Client: How does a small helical binder grip a helix that mixes charged, polar and greasy side chains, with a loop trailing behind it? That is the site on my target, a DUF305 domain-containing protein from Pseudomonadota.

The target sequence is: MNMGAMKMAAPAPAPGTDPAALAAERPFLDGNDAAMSTMMAGMAVAPTGDVDKDFVDMMVPHHQGAIDMAKLELRYGTNQKLKYLAQEIIVTQQQEIAAMRLAVGEKLPPSTPSPTGTAD

My starting minibinder, 76 residues long, is: DKEEEIKLLFELRRIVKDAVRYVSEYQDGEMDKKDVIKKIKKEYKILKEYEKKFPDNEYIKAAIRFVEFLLKEVEQ

Co-folded model of the target and the binder:
């Protein structure tokens, strides 16, 4: 058991769920579990006394988790409306991560172009 | 400065969310094909103006790619 990055136990399937459908779903479920574990580990930050900094420090990994789950919908899902929403989630939450980091005085990641080309 | 870039990011976010909403309205029969294409192309033109001003900005590039994808999906 990883006590430092608490892993949420997967819920039992609802009664009557098709075992073959669950087996076919496994790659999505495994990816979702990994995304949730990474997100929760990243959100376990020590408070700094600065509400805005603590908000960003927790919301960035939260948004990355949502992005990771949205990527799984794109890979394994079949519902086109959900796929469009998943793509929106990815694009807009990356924008929100950037905006939150800038708002608390952080620099954008090095993979993001800037006028100087030396960001983070 | 960071304040100007934050304003840009909020504007990109509005554009992306509005474009998805236009597609949803089209899929639900609330807007016809010609009108949804026109609305998305208006947003696309705004993105191209931002691209001219900030040619190396990856957030603008990502928004452009997504809006181009939505246009292709509607035009099919």
């Amino acid at each position: 058991m990883n006590m430092g990055a608490m892993k949420m136990a997967a819920p039992a399937p609802a009664p009557g769920t098709d075992p073959a459908a669950l087996a076919a779903e496994r790659p999505f479920l495994d990816g979702n579990d990994a995304a949730m574990s990474t997100m929760m580990a990243g959100m376990a930050v020590a408070p700094t006394g600065d509400v805005d900094k603590d908000f960003v420090d927790m919301m960035v990994p939260h948004h990355q988790g949502a992005i990771d789950m949205a990527k799984l919908e794109l890979r394994y899902g079949t519902n086109q409306k959900l796929k469009y929403l998943a793509q929106e989630i990815i694009v807009t939450q990356q924008q929100e991560i950037a905006a939150m980091r800038l708002a608390v005085g952080e620099k954008l990641p090095p993979s993001t172009p800037s006028p100087t080309g030396t960001a983070d | 400065d960071k304040e100007e870039e934050i304003k840009l990011l909020f504007e990109l976010r509005r554009i992306v969310k509005d474009a998805v909403r236009y597609v949803s309205e089209y899929q639900d029969g609330e807007m016809d094909k010609k009108d949804v294409i026109k609305k998305i192309k208006k947003e696309y033109k705004i993105l191209k103006e931002y691209e001219k001003k900030f040619p190396d900005n990856e957030y603008i590039k990502a928004a452009i790619r997504f809006v181009e994808f939505l246009l292709k999906e509607v035009e099919q």

Consultant: The structures and binding effects here all come from evaluating modelled interfaces, not from measurement. The binder starts with its first and third helices against the target. Its Ile6, Leu9, Val16 and Phe66 cover a strip running from target Val91 to Ala103, while its Arg13, Lys17 and Asp28 form salt bridges with target Glu96, Glu88 and Lys81. Each mutant is compared with the working design, the best so far.

Client: Does Glu5Leu with Glu73Leu make this a weaker binder?

Consultant: Yes, it is predicted to be much weaker. Binder Glu5 lies against target Leu102, and Glu73 hydrogen-bonds to target Tyr84, which a leucine side chain cannot do. The mutant has no reliable modelled placement, so neither substitution can be singled out. The starting sequence remains the working design.

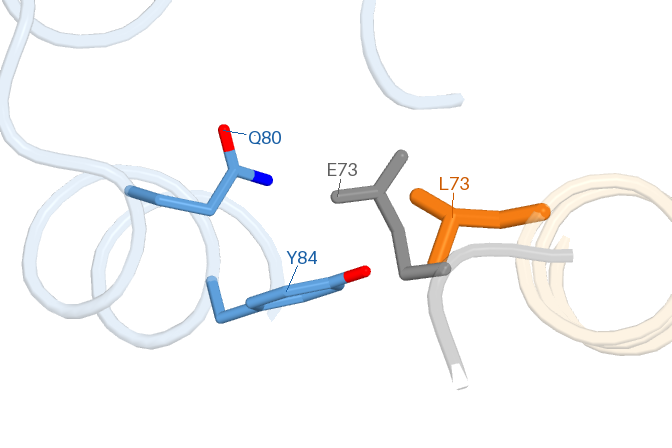
Glu73Leu near target Gln80 and Tyr84, with the old side chain gray, the new one orange and target residues blue. Here and below, any dashes link polar atoms that lie close in one sampled model; the text follows the consensus of the predictions, so the two can differ.

Client: How does Lys17Arg with Asp28Ala look for binding?

Consultant: Very poor; predicted binding deteriorates sharply. Both positions in the binder's first helix form salt bridges. Arginine keeps the charge that suits target Glu88, whereas alanine cannot pair with target Lys81. That loss may matter, but the mutant's position is too uncertain to tell.

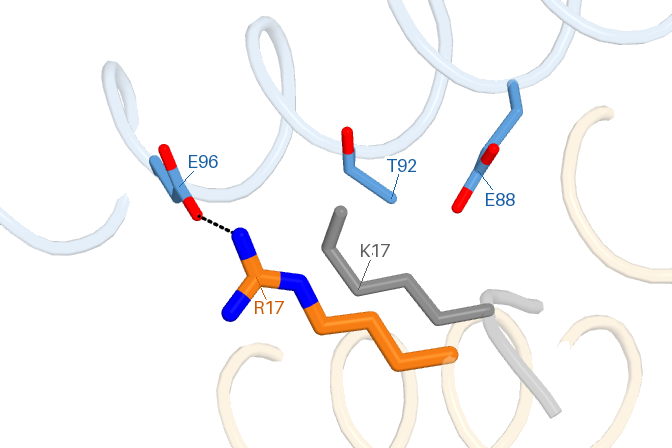
Lys17Arg with target Glu88, Thr92 and Glu96.

Client: True or false: Glu5Ala with Leu70Phe strengthens binding.

Consultant: True, modelled binding improves, and this becomes the working design. Binder Ala5 only grazes target Leu102, Pro115 and Thr116. In the third helix, Phe70 takes over leucine's contact with target Tyr84. Pairing two aromatic rings may help, as may removing a charge beside Leu102. The gain comes despite binder Lys2 losing its hydrogen bond to the target's Gly105 backbone.

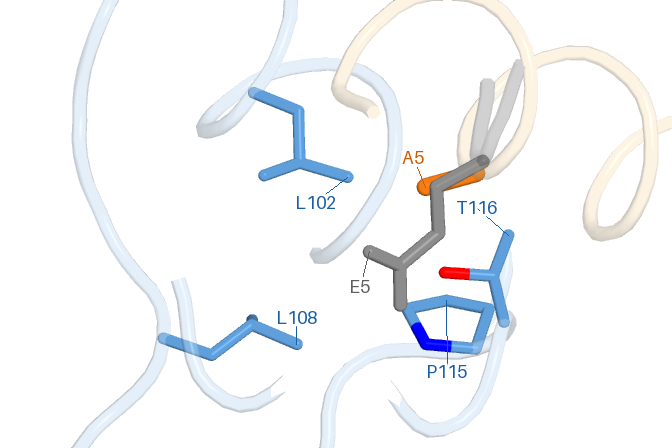
Glu5Ala with target Leu102, Leu108, Pro115 and Thr116.

Client: Does the mutant with Leu8Ala and Arg13Ile show enhanced affinity over the working design?

Consultant: No, predicted affinity is greatly diminished. Trimming binder Leu8 removes its contact with target Pro115. Ile13 still lies against target Thr92 and Glu96 and keeps the backbone hydrogen bond to Gln95, but cannot form the salt bridge with Glu96. Either loss could contribute.

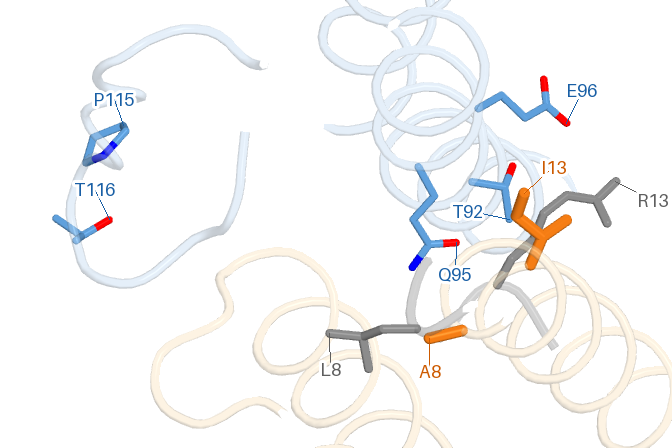
Arg13Ile and Leu8Ala with target Thr92, Gln95, Glu96 and Pro115.

Client: Should I prioritize Arg13Gln with Val16Met when choosing what to make?

Consultant: No, predicted binding falls steeply. Glutamine removes the charge facing target Glu96, and methionine puts a longer chain where binder Val16 nestles against target Glu88, Val91 and Thr92. Lost attraction and crowding are both plausible, though there is no trustworthy bound structure to check.

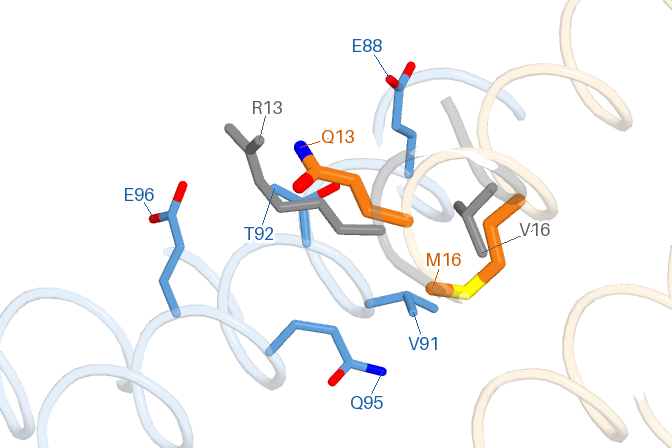
Arg13Gln and Val16Met with target Glu88, Val91, Thr92 and Glu96.

Client: Can you tell me whether Leu8Met with Lys17Phe weakens binding?

Consultant: Yes, severely, by prediction. Methionine keeps binder position 8 greasy beside target Pro115, but phenylalanine replaces the salt bridge to target Glu88 with an uncharged ring. I suspect the latter, although the complex is too poorly defined to confirm it.

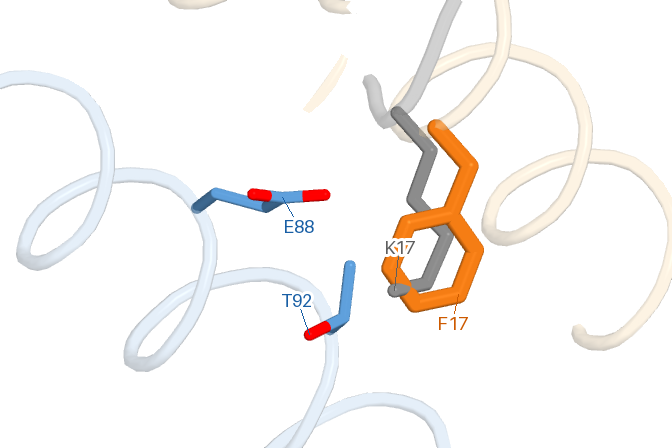
Lys17Phe with target Glu88 and Thr92.

Client: What is the outlook for Leu9Phe with Phe69Trp?

Consultant: Poor, with a large expected drop in binding. Binder Leu9 fits against target Gln95, Ala98, Ala99 and Pro115, and Phe69 against Tyr84 and Gln87. Both replacements are bulkier and might hold the helices apart, but no dependable arrangement emerges to show that.

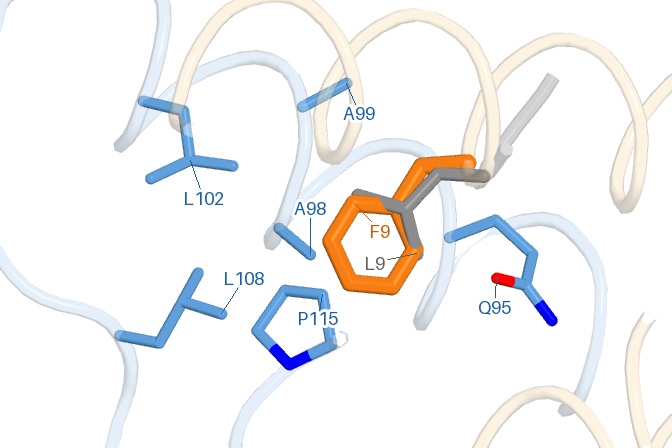
Leu9Phe with target Gln95, Ala98, Ala99 and Pro115.

Client: True or false: Lys2Arg with Ser24Leu tightens binding.

Consultant: True, computed binding improves, and both substitutions join the working design. At the binder's tip, Lys2 only brushes target Leu102, whereas Arg2 rests on Leu102 and Gly105 and hydrogen-bonds to the Glu106 backbone. Farther along the helix, Leu24 makes fuller contact than serine with target Lys81, presumably along its hydrocarbon stem. Either end could supply the gain.

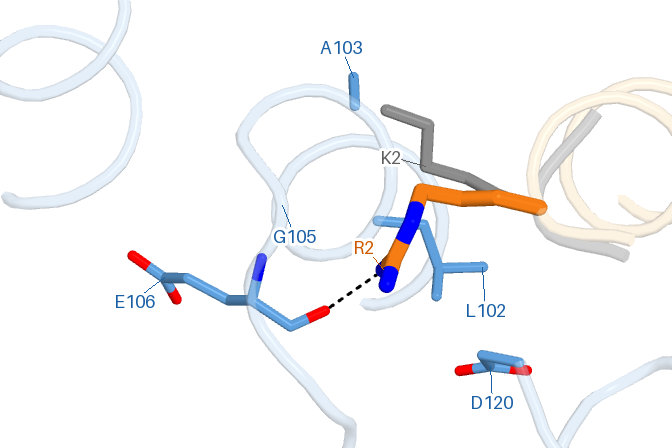
Lys2Arg with target Leu102, Gly105 and Glu106.

Client: Is affinity enhanced by Val23Tyr with Phe66Leu?

Consultant: No, predicted affinity is comparable, so the working design stays. Binder Tyr23 meets target Tyr84 as valine does. Leu66 keeps target Gln87 and Val91 but no longer reaches Glu88. The binder also loses Leu24's contact with Lys81 and Glu73's hydrogen bond to Tyr84, suggesting these are dispensable or compensated here.

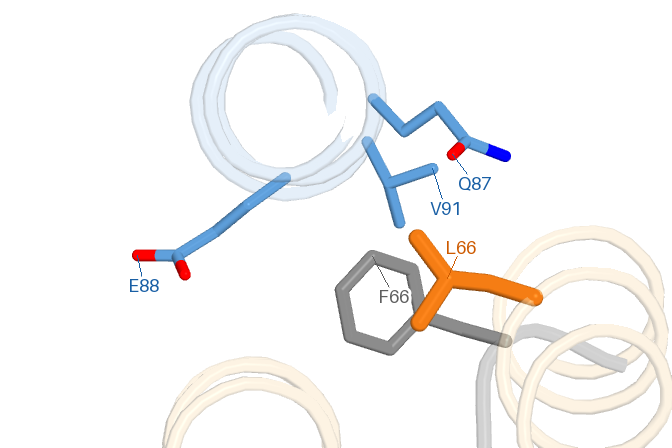
Phe66Leu with target Gln87, Glu88 and Val91.

Client: Does Ala5Leu with Ala62Glu deserve priority?

Consultant: Yes, predicted binding rises, and this is the new working design. The direct contacts explain little: binder Leu5 trades target Pro115 for a light touch on Leu102, and Glu62, replacing a residue with no steady contact, just reaches Ser111. However, binder Arg2, Glu58 and Tyr59 gain hydrogen bonds to the target backbone at Gly105, Ser111 and Pro109, respectively. A better seated target loop may outweigh the contacts that binder Tyr59 and Phe69 lose with Thr112 and Tyr84.

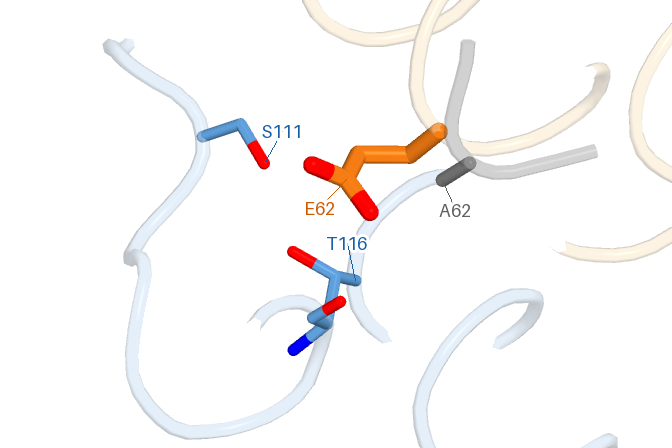
Ala62Glu with target Ser111 and Thr116.

Client: Would Leu9Val with Tyr59Leu give a weaker binder?

Consultant: Yes, weaker in the predictions. Binder Val9 retains target Gln95 but falls short of Ala98 and Ala99. Tyr59 spans the target's helix and loop, contacting Gln95, Ala98, Leu108 and Ser111 and hydrogen-bonding to Pro109; leucine merely skims Gln94 and Ala98. Binder Ile6 and Glu58 lose contacts too. The smaller side chains probably leave this region underfilled.

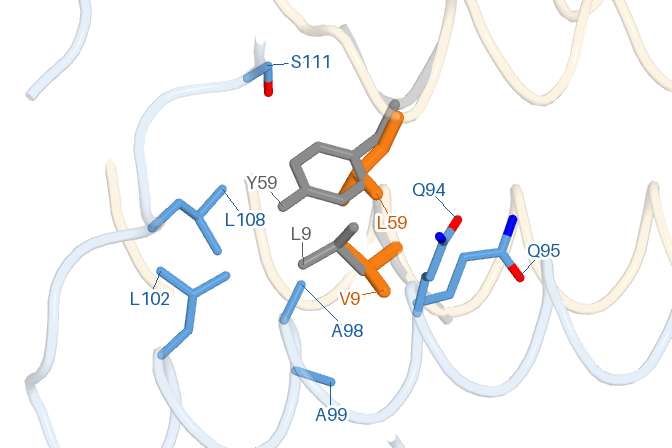
Tyr59Leu and Leu9Val with target Gln95, Ala98, Ala99, Leu108 and Ser111.

Client: How does Lys38Ser with Asp56Gly look?

Consultant: Unremarkable, with predicted binding about the same. Position 38 is in the binder's second helix and 56 is in a loop. Neither has a steady target contact before or after, which probably explains it. The pair is not carried forward.

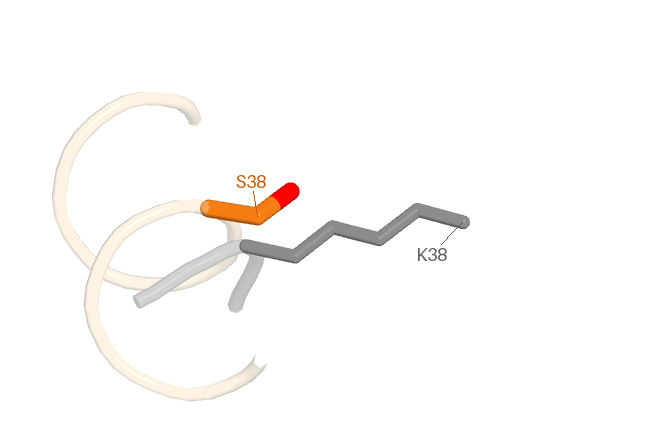
Lys38Ser, with no target residue close enough to be drawn.

Client: True or false: Gln27Met with Glu73Asp improves binding.

Consultant: False; modelled binding is essentially unchanged, and neither is adopted. Binder Gln27 only grazes target Tyr84, while methionine lies against Gln80, Lys81 and Tyr84. Asp73 preserves the hydrogen bond to Tyr84, and binder Tyr59 adds one to the Pro110 backbone. Extra contacts do not always bring a predicted gain.

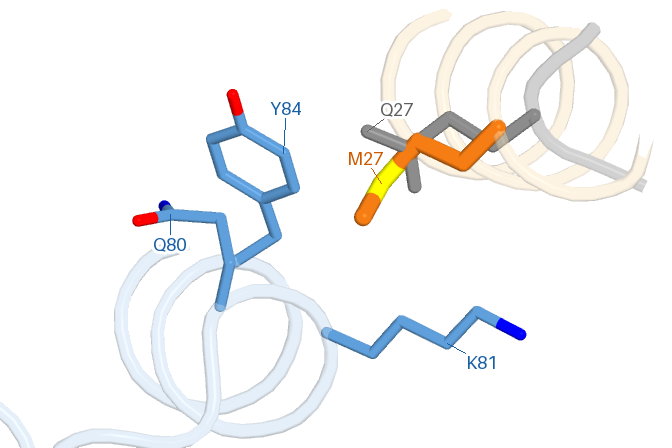
Gln27Met with target Gln80, Lys81 and Tyr84.

Client: Does Lys17Ile with Phe70Tyr beat the working design on affinity?

Consultant: No, computed affinity is diminished. Binder Ile17 still touches target Glu88 and Thr92, but the salt bridge is gone. Tyr70 keeps target Tyr84 and adds a hydrogen bond to Gln87, while binder Phe69 loses its contact with Gln87. The new bond may not repay the lost charge pairing.

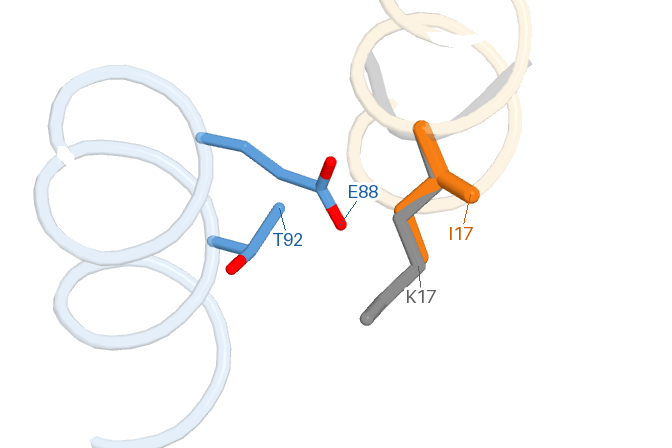
Lys17Ile with target Glu88 and Thr92.

Client: Should Leu9Gln with Val16Asp be high on my list?

Consultant: No, expected binding falls a long way. Binder Gln9 keeps target Ala98 and Ala99 but loses Gln95. Asp16 keeps Val91, loses Thr92 and hydrogen-bonds to Gln95. Both put polar groups against the greasy strip, where shedding their water probably costs more than the new bond returns.

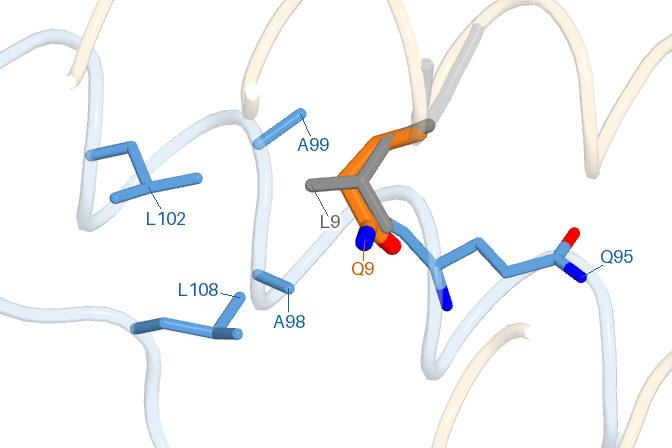
Leu9Gln with target Gln95, Ala98 and Ala99.

Client: I wonder whether Glu58Lys with Phe66Tyr weakens binding.

Consultant: It does, by a large predicted margin. Binder Lys58 gives up the hydrogen bond to target Ser111, and its neighbour Tyr59 lets go of Pro109 and Ser111. Tyr66 keeps target Gln87 and Val91 but loses Glu88, as Leu66 does without an overall penalty. The loosened loop or a poorly accommodated hydroxyl therefore seems the likelier cause.

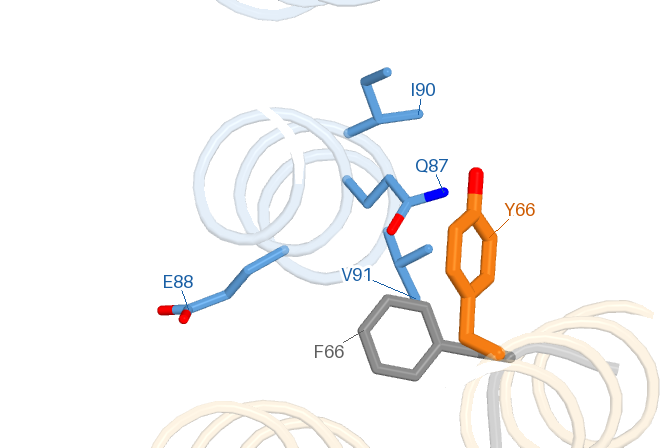
Phe66Tyr with target Gln87, Glu88, Ile90 and Val91.

Client: And how does Glu58Asp with Arg65Leu fare?

Consultant: Predicted binding is about level, so the working design stands. In the binder's third helix, the shorter Asp58 swaps the hydrogen bond to target Ser111 for a faint contact, and Leu65 loses arginine's slight touch on Thr116. That hydrogen bond alone seems not to be essential.

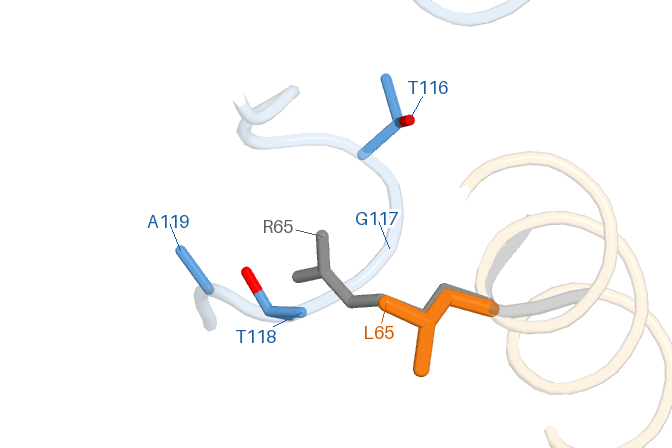
Arg65Leu with target Thr116, Gly117, Thr118 and Ala119.

Client: True or false: Arg13Asn with Glu73Trp strengthens binding.

Consultant: False; modelled binding gets weaker. Binder Asn13 keeps its contacts with target Thr92 and Gln95, but offers Glu96 a neutral hydrogen bond in place of a salt bridge. Trp73 loses the hydrogen bond to target Tyr84 and scarcely meets it, and binder Phe69 loses Gln87. Both substitutions may contribute.

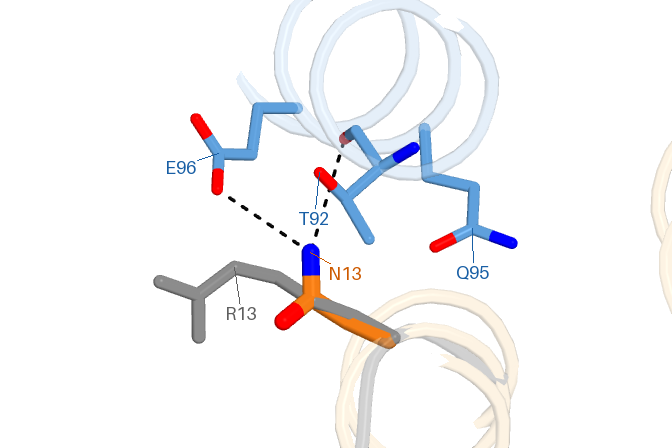
Arg13Asn with target Thr92, Gln95 and Glu96.

Client: Which design comes out best overall?

Consultant: The one carrying Lys2Arg, Glu5Leu, Ser24Leu, Ala62Glu and Leu70Phe. It is predicted to bind far better than the start, with a confidently modelled interface. Leu5 also appears in the poorly performing Glu73Leu mutant, a reminder that a pair's outcome is no verdict on each member.

Its sequence is: DREELIKLLFELRRIVKDAVRYVLEYQDGEMDKKDVIKKIKKEYKILKEYEKKFPDNEYIKEAIRFVEFFLKEVEQ

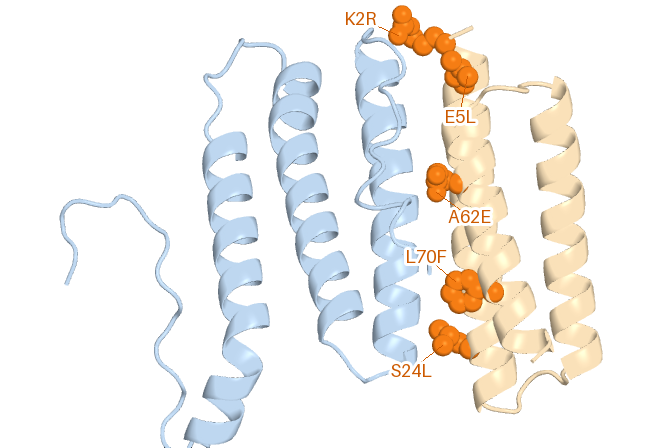
The whole final complex, with the target pale blue, the binder pale orange and side chains that differ from the start as orange spheres.

Client: So what does this target want from a binder?

Consultant: The predictions favor a greasy centre flanked by matched charges, though paired substitutions make each assignment an inference. Binder Ile6, Leu9 and Val16 cover the target strip from Val91 to Ala103, with Phe66, or perhaps leucine, beside Val91. Binder Arg13 and Lys17 supply positive charge to target Glu96 and Glu88, and Asp28 pairs with Lys81.

At one end, they favor binder Phe70 against target Tyr84 and Leu24 against Lys81, with an acid at 73 as a partner for Tyr84. At the other, they favor binder Arg2 and Tyr59 hydrogen-bonding to the target's loop backbone, with acids nearby at 58 and 62.

The changes to avoid are those that accompany predicted losses: neutralizing binder positions 13, 17 or 28, making 9 or 16 polar or bulkier, shrinking 9 or 59, and combining a positive charge at 58 with a hydroxyl at 66.